# Reading a nanobody's interface with AmpD

The target is AmpD, a 1,6-anhydro-N-acetylmuramyl-L-alanine amidase that helps bacteria recycle cell-wall fragments.

Target sequence: MTTPNINNGWLPQAQHRESPHADERPDANDISVLVVHGISLPAGEFGGPYIDDLFMGTLDTSAHPDFAVLEGLRVSAHCLIRRDGELIQYVPFHRRAWHAGRSHYCGRRRCNDFTIGIELEGTDHQPYTNEQYQRLAEVARQLIEYYPGLTRRRIVGHEHIAPVRKTDPGPAFDWQRFHQLLSKKV

Starting nanobody (VHH): QVQLQESGGGLVQPGGSLRLSCAASGRLSGTYHSSWFRQAPGKEREFVAVALGSTGKTFYADSVQGRFTVSRDDAKNTVYLQMNSLKPEDTAVYYCAIFLLDGPGSYYDYWGQGTQVTVSA

A model of the two together, with the target as the first chain:
């Protein structure tokens, strides 16, 4: 099997939509944690344009009643994995995406500085899809191979780095299943 | 860590008024939005009003539009809900919530303990 290279911080198999919601990492050589998120926009709805619009900085907050609270929100993830396994990348991995918020990991604060954020389209209560688990495992293996600071033990949920404030990817995300898929390589 | 405490609830006759306050303790910095929600017995929590920290704009649920007014005093880290022309249907526990502009998603970051409002004849 040919493992695709990461090319200047980009996954070759992803659809690339470079986001303005990014900046320089303080240390581009310190990429050492993968943070798994869950998102649906509007809440509980899948397949629409609004997650992409949010991460691209183009969301019309008048487009839906639930979006008023998103006014002024400047966020992005490195990648989004939709329900069917479609992979979109918004930020090259050597740059900082804006996904963690107030957070900590192993005594370090400001987790955006040293982490990669991947969003799975989903909710805390509906199962994530087989396609999403497969795609996430594929991307995680590429990241572990490419970034020496990132290991299988350094993959956590948003809920783990911001436990008081965040719940995603939530109880619907099967961590045991994900880690089993991650260990199925040759 | 931020803690929110609501006050100003109570028993009131239909057509009456109450003013709820929600004071934040702890450190709040940067831009944030302040909202009110309510939950009647046996019902899901529902949105009431929001005051945006970014623009100062306010938005209301249809059921309270024209009767309730949300406002903020940022110097005191306090949000208010002025409730006029109260109806029995407004009976609920009222919660304040804060939305930080620092991460993806639509979940509120901090919630208050709630204050009871009872509107009965």
């Amino acid at each position: 099997m040919t493992t695709p290279n990461i090319n200047n911080g980009w996954l070759p198999q992803a659809q690339h939509r470079e986001s303005p919601h990014a900046d320089e990492r303080p240390d581009a050589n310190d990429i050492s944690v993968l943070v798994v998120h869950g998102i649906s926009l509007p809440a509980g709805e899948f397949g629409g344009p609004y997650i992409d619009d949010l991460f691209m900085g183009t969301l019309d907050t008048s487009a839906h009643p639930d979006f008023a609270v998103l006014e002024g929100l400047r966020v992005s993830a490195h990648c989004l994995i939709r329900r069917d396994g479609e992979l979109i990348q918004y930020v090259p991995f050597h740059r900082r995406a804006w996904h963690a918020g107030r957070s900590h990991y192993c005594g370090r604060r400001r987790c955006n500085d040293f982490t990669i954020g991947i969003e799975l389209e989903g909710t805390d209560h509906q199962p994530y899809t087989n396609e999403q688990y497969q795609r996430l495992a594929e991307v995680a293996r590429q990241l572990i191979e490419y970034y020496p600071g990132l290991t299988r033990r350094r993959i956590v949920g948003h809920e783990h780095i911001a436990p008081v404030r965040k719940t995603d990817p939530g109880p619907a995300f099967d961590w045991q299943r994900f880690h089993q898929l991650l260990s199925k390589k040759v | 860590q931020v803690q929110l405490q609501e006050s100003g609830g109570g028993l009131v006759q239909p057509g009456g008024s109450l003013r709820l306050s929600c004071a934040a303790s702890g450190r709040l910095s940067g831009t944030y939005h302040s909202s009110w929600f309510r939950q009647a017995p046996g019902k899901e929590r529902e949105f009431v009003a929001v005051a945006l920290g970014s623009t100062g704009k306010t938005f209301y649920a249809d059921s309270v539009q024209g009767r309730f007014t949300v406002s903020r005093d940022d110097a005191k880290n306090t949000v208010y809900l002025q409730m006029n022309s109260l109806k029995p249907e407004d009976t609920a526990v009222y919660y304040c919530a804060i939305f930080l502009l620092d991460g993806p998603g639509s979940y509120y970051d901090y919630w208050g303990q709630g204050t009871q409002v009872t509107v009965s004849a």

The site on AmpD includes a largely hydrophobic stretch from Ala68 to Val75, a loop from His99 to Arg102, and another loop carrying the positively charged Arg165 and Lys166. The nanobody meets it with all three of its CDR loops. Residues are numbered sequentially along each chain, not by an antibody scheme.

Every structure and outcome here is a computed prediction, not a laboratory measurement. Each variant is made from the running best, initially the starting nanobody, and compared with it.

## 1. D109W and Y110H

This pair of CDR3 edits is predicted to impair binding. In the starting design, binder Asp109 forms salt bridges with target Arg165 and Lys166, while binder Tyr110 lies against Arg165. The variant has no reliable pose. Losing the negative charge is a plausible cause, but the two edits cannot be separated, and neither is kept.

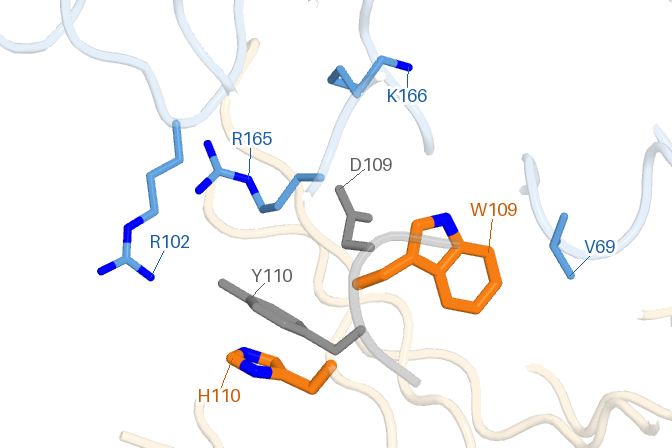
D109W and Y110H near Arg165 and Lys166, with old side chains in gray, new ones in orange and target residues in blue. The close-ups each come from a single predicted structure, whose polar contacts are dashed; only those that persist from model to model count as bonds in the text.

## 2. H33W

Under H33W, predicted affinity falls sharply. Binder His33, in CDR1, hydrogen-bonds to the backbone of target Val69 and Glu71 and rests against Val69. With tryptophan, the complex cannot be placed with confidence. The larger ring probably cannot reproduce that close polar fit, so histidine stays.

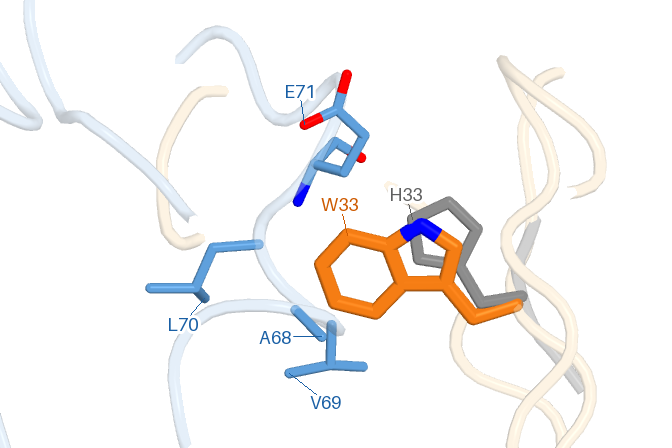
H33W laid onto the earlier design's pose, beside target residues Ala68 to Glu71.

## 3. H33Y and Y108K

Following these edits, modelled binding is greatly reduced. Binder His33 and Tyr108, the latter in CDR3, both touch target Val69, so the variant changes two partners of one hydrophobic side chain. No dependable pose emerges, and either edit could be responsible. Both are dropped.

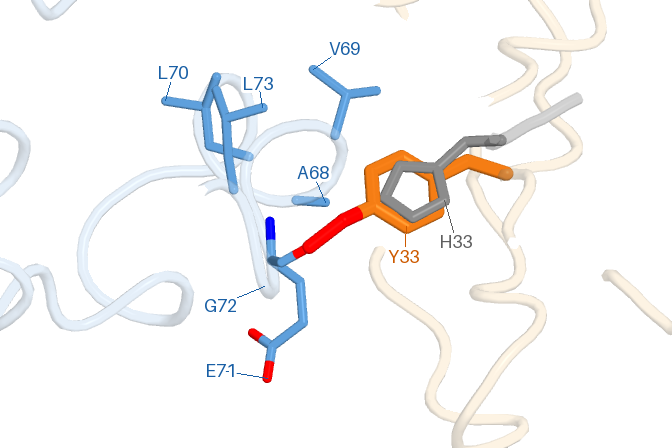
H33Y beside target residues Ala68 to Leu73.

## 4. S106P and Y107R

Carrying these CDR3 edits, the binder is predicted to improve on the running best. Binder Ser106 only grazes target Ala43, whereas proline settles against Ile39 and Leu41. Binder Tyr107 makes little contact with target Asp124 and Lys166, whereas arginine forms a salt bridge with Asp124 and a hydrogen bond to Thr167.

Nearby, binder Ser29 and Asp102 gain a hydrogen bond and a salt bridge, respectively, with target Arg102, although Asp102 gives up its contacts with Gly101 and the Arg102 backbone. Both new side chains suit their surroundings, one nonpolar and one acidic, so neither can take sole credit. The pair is carried forward.

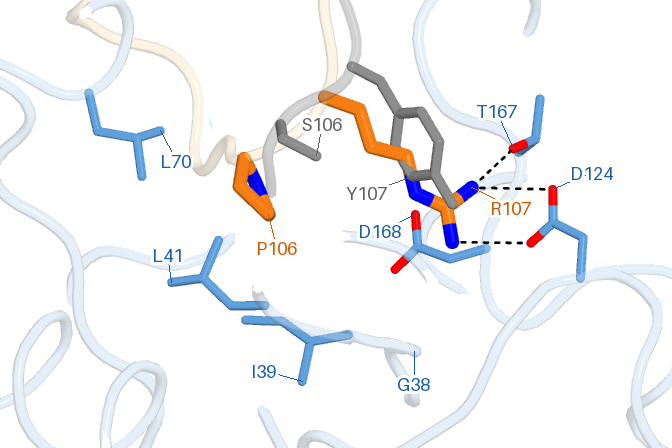
S106P and Y107R with target Ile39, Leu41, Asp124 and Thr167.

## 5. D109W and Y110Q

With this pair, interaction with the target is predicted to be strongly disfavoured. Again the salt bridges from binder Asp109 and the packing of Tyr110 on target Arg165 are removed, and again the pose is uncertain. D109W is common to both variants, which casts suspicion on it, but both also lose the tyrosine. The running best stands.

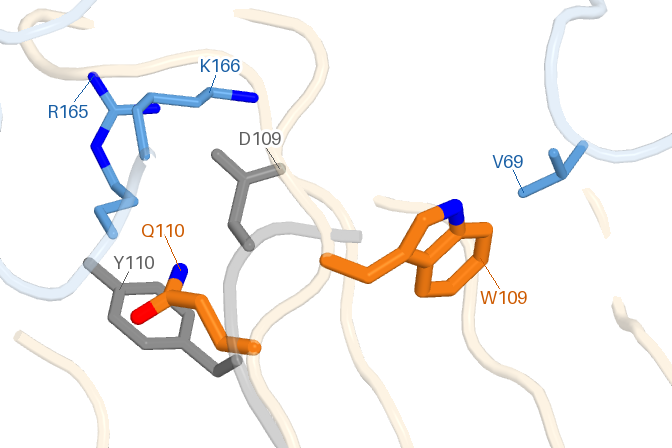
D109W and Y110Q laid onto the earlier design's pose, near target Arg165 and Lys166.

## 6. F99L

F99L appears, in the prediction, to impair binding severely. Binder Phe99, in CDR3, covers target Val69, Leu70 and Leu73. Leucine is also hydrophobic, yet yields no trustworthy pose. This patch seems to need the breadth of the phenyl ring, which is retained.

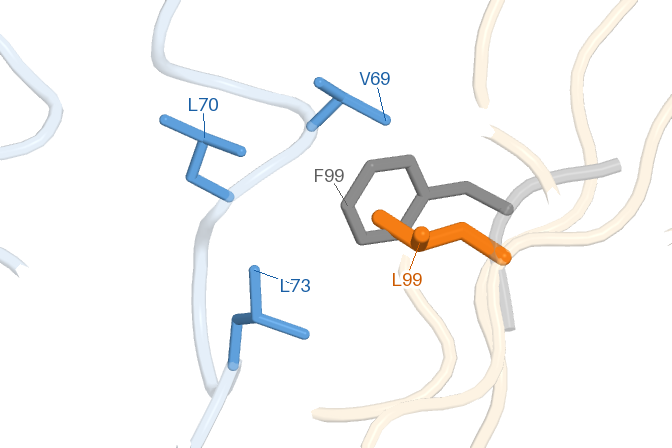
F99L beside target Val69, Leu70 and Leu73.

## 7. S29Y

Under S29Y, computed affinity hardly moves. Binder position 29, in CDR1, exchanges a hydrogen bond to target Arg102 for packing against it. Meanwhile, binder Asp102 regains its Gly101 and backbone contacts but loses its salt bridge to Arg102, and binder Pro104 slips away from target Ala100 and His158. The gains and losses may simply cancel, and serine stays.

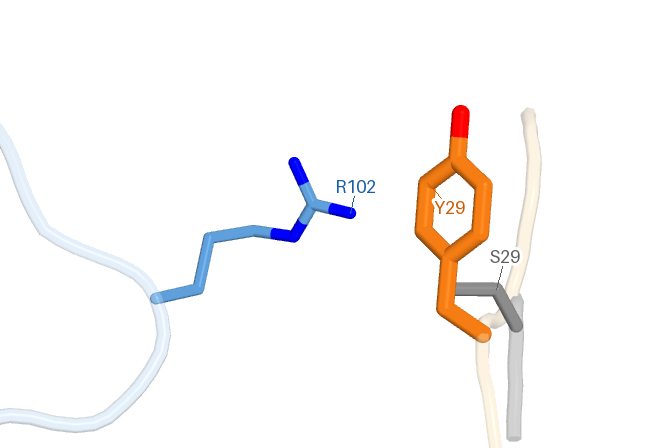
S29Y beside target Arg102.

## 8. F99M

Following F99M, predicted binding is reduced. Methionine keeps the binder's contact with target Val69 but loses Leu70 and Leu73. CDR2 picks up contacts around Val69 and Glu71, while binder His33 loses its hydrogen bond to the Glu71 backbone. A slender, flexible chain apparently covers this patch less well than a flat ring, and the edit is set aside.

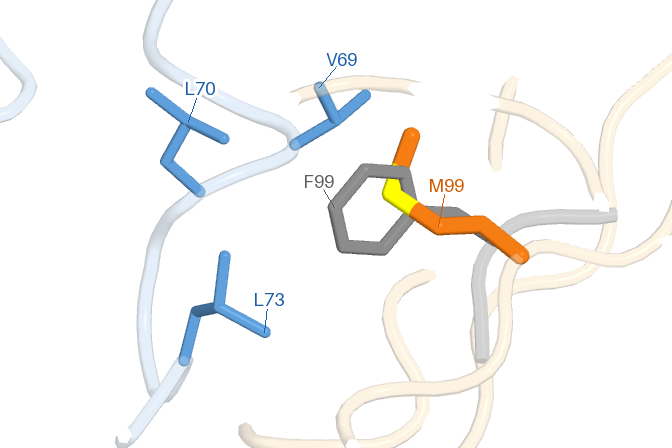
F99M with target Val69, Leu70 and Leu73.

## 9. F99W

Carrying F99W, the binder is expected to bind far less well than the running best. Tryptophan preserves the aromatic character that faces target Val69, Leu70 and Leu73, but no convincing pose results. Taken with leucine and methionine, this suggests that the position needs a particular size and shape. Phe99 remains.

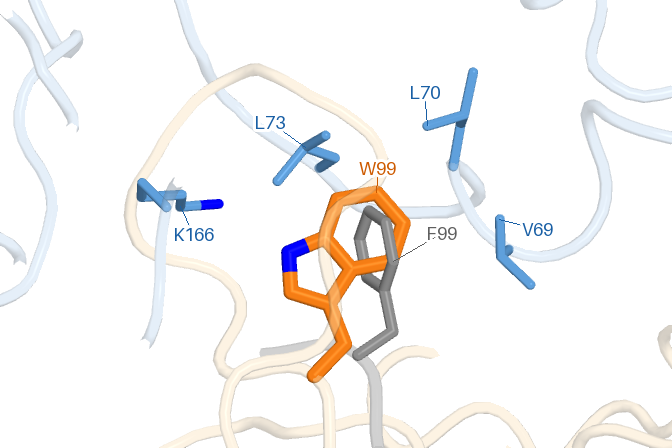
F99W near target Val69, Leu70, Leu73 and Lys166.

## 10. F59H

With F59H, the modelled interaction is favoured. Binder position 59, in CDR2, rests on target Ala68 both before and after the edit. Histidine offers a smaller, more polar ring, but the unchanged contacts do not explain the gain. The edit joins the running best.

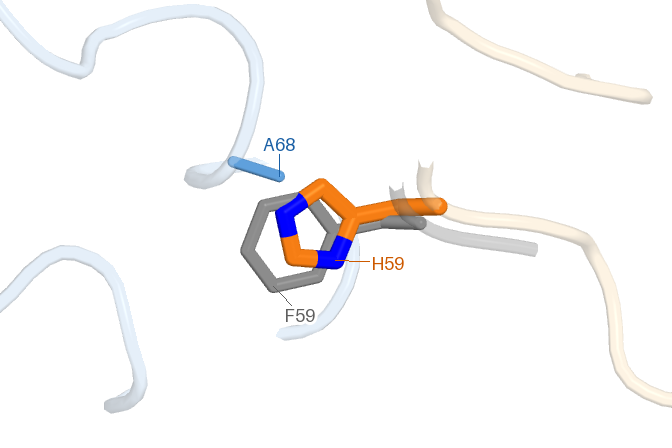
F59H beside target Ala68.

## 11. P104V

P104V appears to leave predicted binding about where it was. Binder Pro104, in CDR3, sits against target Val75, His99, Ala100 and His158, and valine keeps all of these but His158. The two compact, nonpolar side chains seem roughly interchangeable here, and the running best keeps proline.

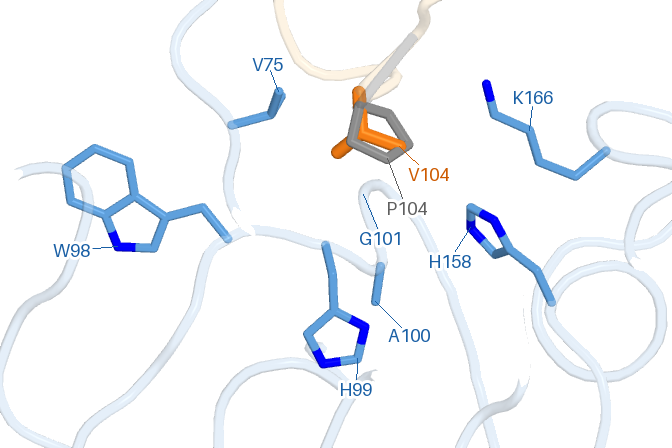
P104V among target Val75, His99, Ala100 and His158.

## 12. H33Y

Under H33Y alone, predicted affinity drops steeply. No reliable pose is found once the histidine that hydrogen-bonds to the backbone of target Val69 and Glu71 is gone. Tyrosine can donate a hydrogen bond too, but its hydroxyl is probably too far out. The edit is discarded; it could account for variant 3 by itself, leaving the effect of Y108K unknown.

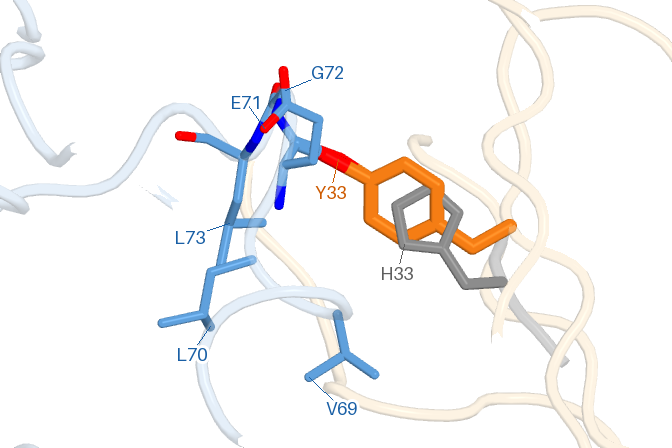
H33Y next to target residues Val69 to Leu73.

## 13. P104S

Following P104S, computed binding is greatly enhanced. Binder position 104 leaves target Val75, His99, Ala100 and His158, and instead touches and hydrogen-bonds to Lys166. Binder Leu100 now packs against target Arg165, and binder Asp102 recovers its contact with Gly101 and its hydrogen bond to the Arg102 backbone.

A small polar residue may let the loop settle while supplying a partner for the lysine. Release from proline's rigidity is unlikely to be the whole story, since valine brings no gain. Ser104 is carried forward.

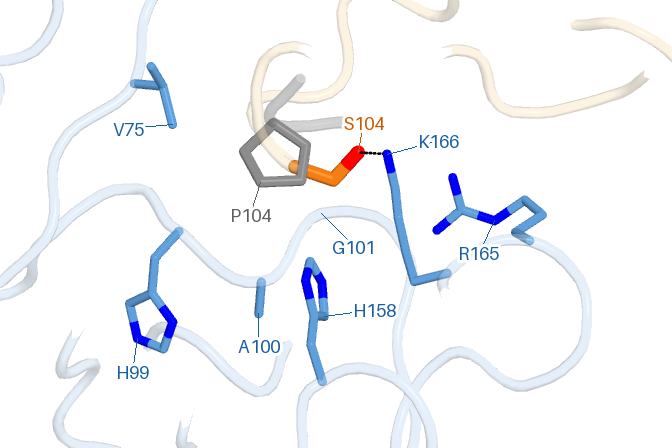
P104S with target Val75, His99, Arg165 and Lys166.

## 14. L52N and S104R

Carrying these edits, the binder is much impaired in predicted binding. In CDR2, Leu52 lies against target Glu71, which asparagine scarcely reaches. Arginine at binder position 104 abandons target Lys166, hydrogen-bonds to the Arg74 backbone and spreads over Val75 and Trp98 to Gly101. Binder Asp102 loses its hold on Gly101, the Arg102 backbone and Arg165. The long side chain may displace the loop, though L52N could also contribute. Neither edit is kept.

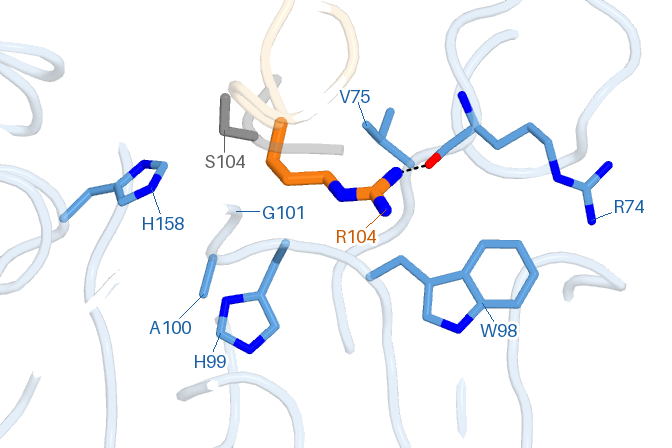
S104R near target Arg74, Val75 and Trp98 to Gly101.

## 15. S104L

With S104L, interaction is predicted to be heavily disfavoured. Leucine reaches target His37, Phe55, Val75 to Ala77, His99 and Glu119, and its backbone hydrogen-bonds to His99 and Lys166. However, serine's packing on Lys166 is gone, binder Pro106 loses target Leu54, and binder Asp109 no longer packs on Arg165.

A richer set of contacts at one residue can accompany a poorer interface overall, here perhaps because its bulk shifts the neighbours. Serine stays.

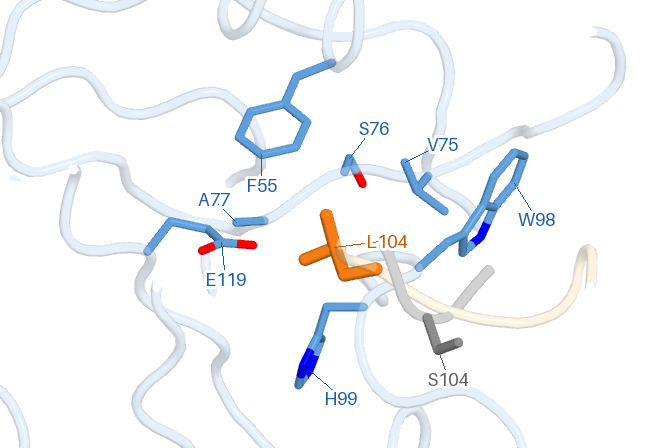
S104L among target Phe55, Val75, His99 and Glu119.

## 16. G105F

G105F is modelled as a large setback for binding. Binder Gly105, in CDR3, only brushes target Leu73, Val75 and Lys166. Phenylalanine reaches Ile39, Leu41 and Leu54, and new backbone hydrogen bonds form along the loop. But binder Pro106 already occupies that patch and now loses Leu41, while Ser104 loses its packing on Lys166. The ring probably competes with proline, and glycine's flexibility may matter too. Gly105 is retained.

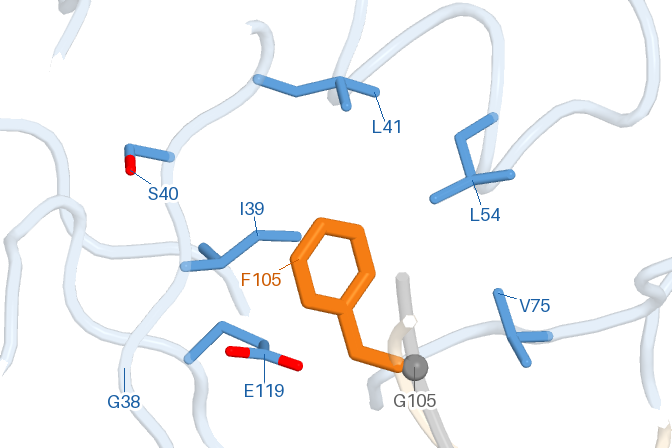
G105F beside target Ile39, Leu41 and Leu54.

## 17. L100E

Under L100E, predicted affinity moves downward. Binder Leu100, in CDR3, rests on target Arg165, whereas glutamate forms salt bridges with both Arg102 and Arg165. Binder Tyr110 gains a hydrogen bond to Arg102, but Ser104 stops packing on Lys166. The new charge pairs may not repay the lost nonpolar contact and the cost of stripping water from glutamate. Leucine stays.

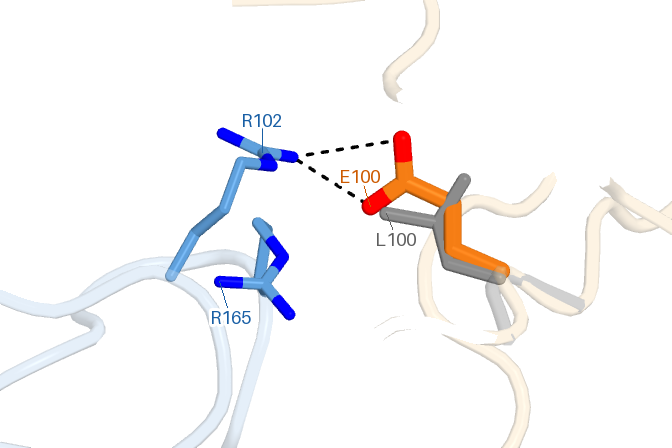
L100E with target Arg102 and Arg165.

## 18. H33T and P106I

Following these edits, modelled binding is sharply reduced. They replace binder His33, which bonds to the backbone of target Val69 and Glu71, and Pro106, which sits on Ile39, Leu41 and Leu54. The resulting pose is too uncertain to interpret. The earlier His33 variants make H33T suspect, but P106I is never tested alone, and both are dropped.

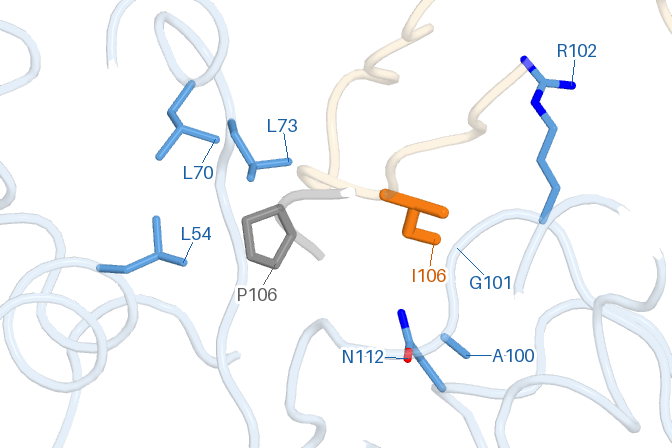
P106I laid onto the earlier design's pose, with target Leu54, Leu70 and Leu73 among the residues drawn.

## The best design

Variant 13 is the overall best, carrying F59H, P104S, S106P and Y107R. It is predicted to bind far better than the starting nanobody, with a confidently modelled interface.

Final sequence: QVQLQESGGGLVQPGGSLRLSCAASGRLSGTYHSSWFRQAPGKEREFVAVALGSTGKTHYADSVQGRFTVSRDDAKNTVYLQMNSLKPEDTAVYYCAIFLLDGSGPRYDYWGQGTQVTVSA

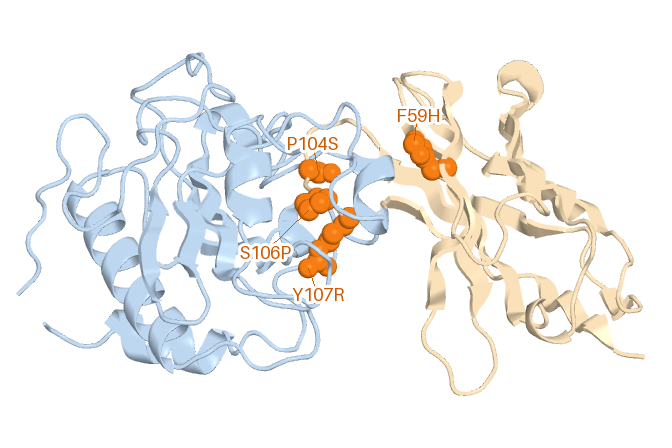
The whole final complex, with the target in pale blue, the binder in pale orange and the side chains that differ from the start as orange spheres.

## What AmpD wants from a binder

Along the target's Val69 to Leu73 stretch, the predictions favour a precise fit: binder His33 for hydrogen bonds to the backbone, and Phe99 to cover the hydrophobic side chains. Every variant that replaces either fares worse. Beside Ala68, histidine is preferred to phenylalanine at binder position 59, for reasons the contacts leave open.

In CDR3, they favour a small polar Ser104 facing target Lys166, followed by Gly105. Next come Pro106 on the Ile39, Leu41 and Leu54 patch and a positive Arg107 facing Asp124, which are supported as a pair. Around target Arg165 and Lys166, the favoured design combines the negative charges of binder Asp102 and Asp109 with packing from Leu100 and Tyr110.

The predictions argue against adding bulk at binder positions 104 and 105, replacing Asp109 and Tyr110 together, or trading Leu100 for glutamate. On this target, a new contact seems worthwhile only when the rest of the loop stays well placed.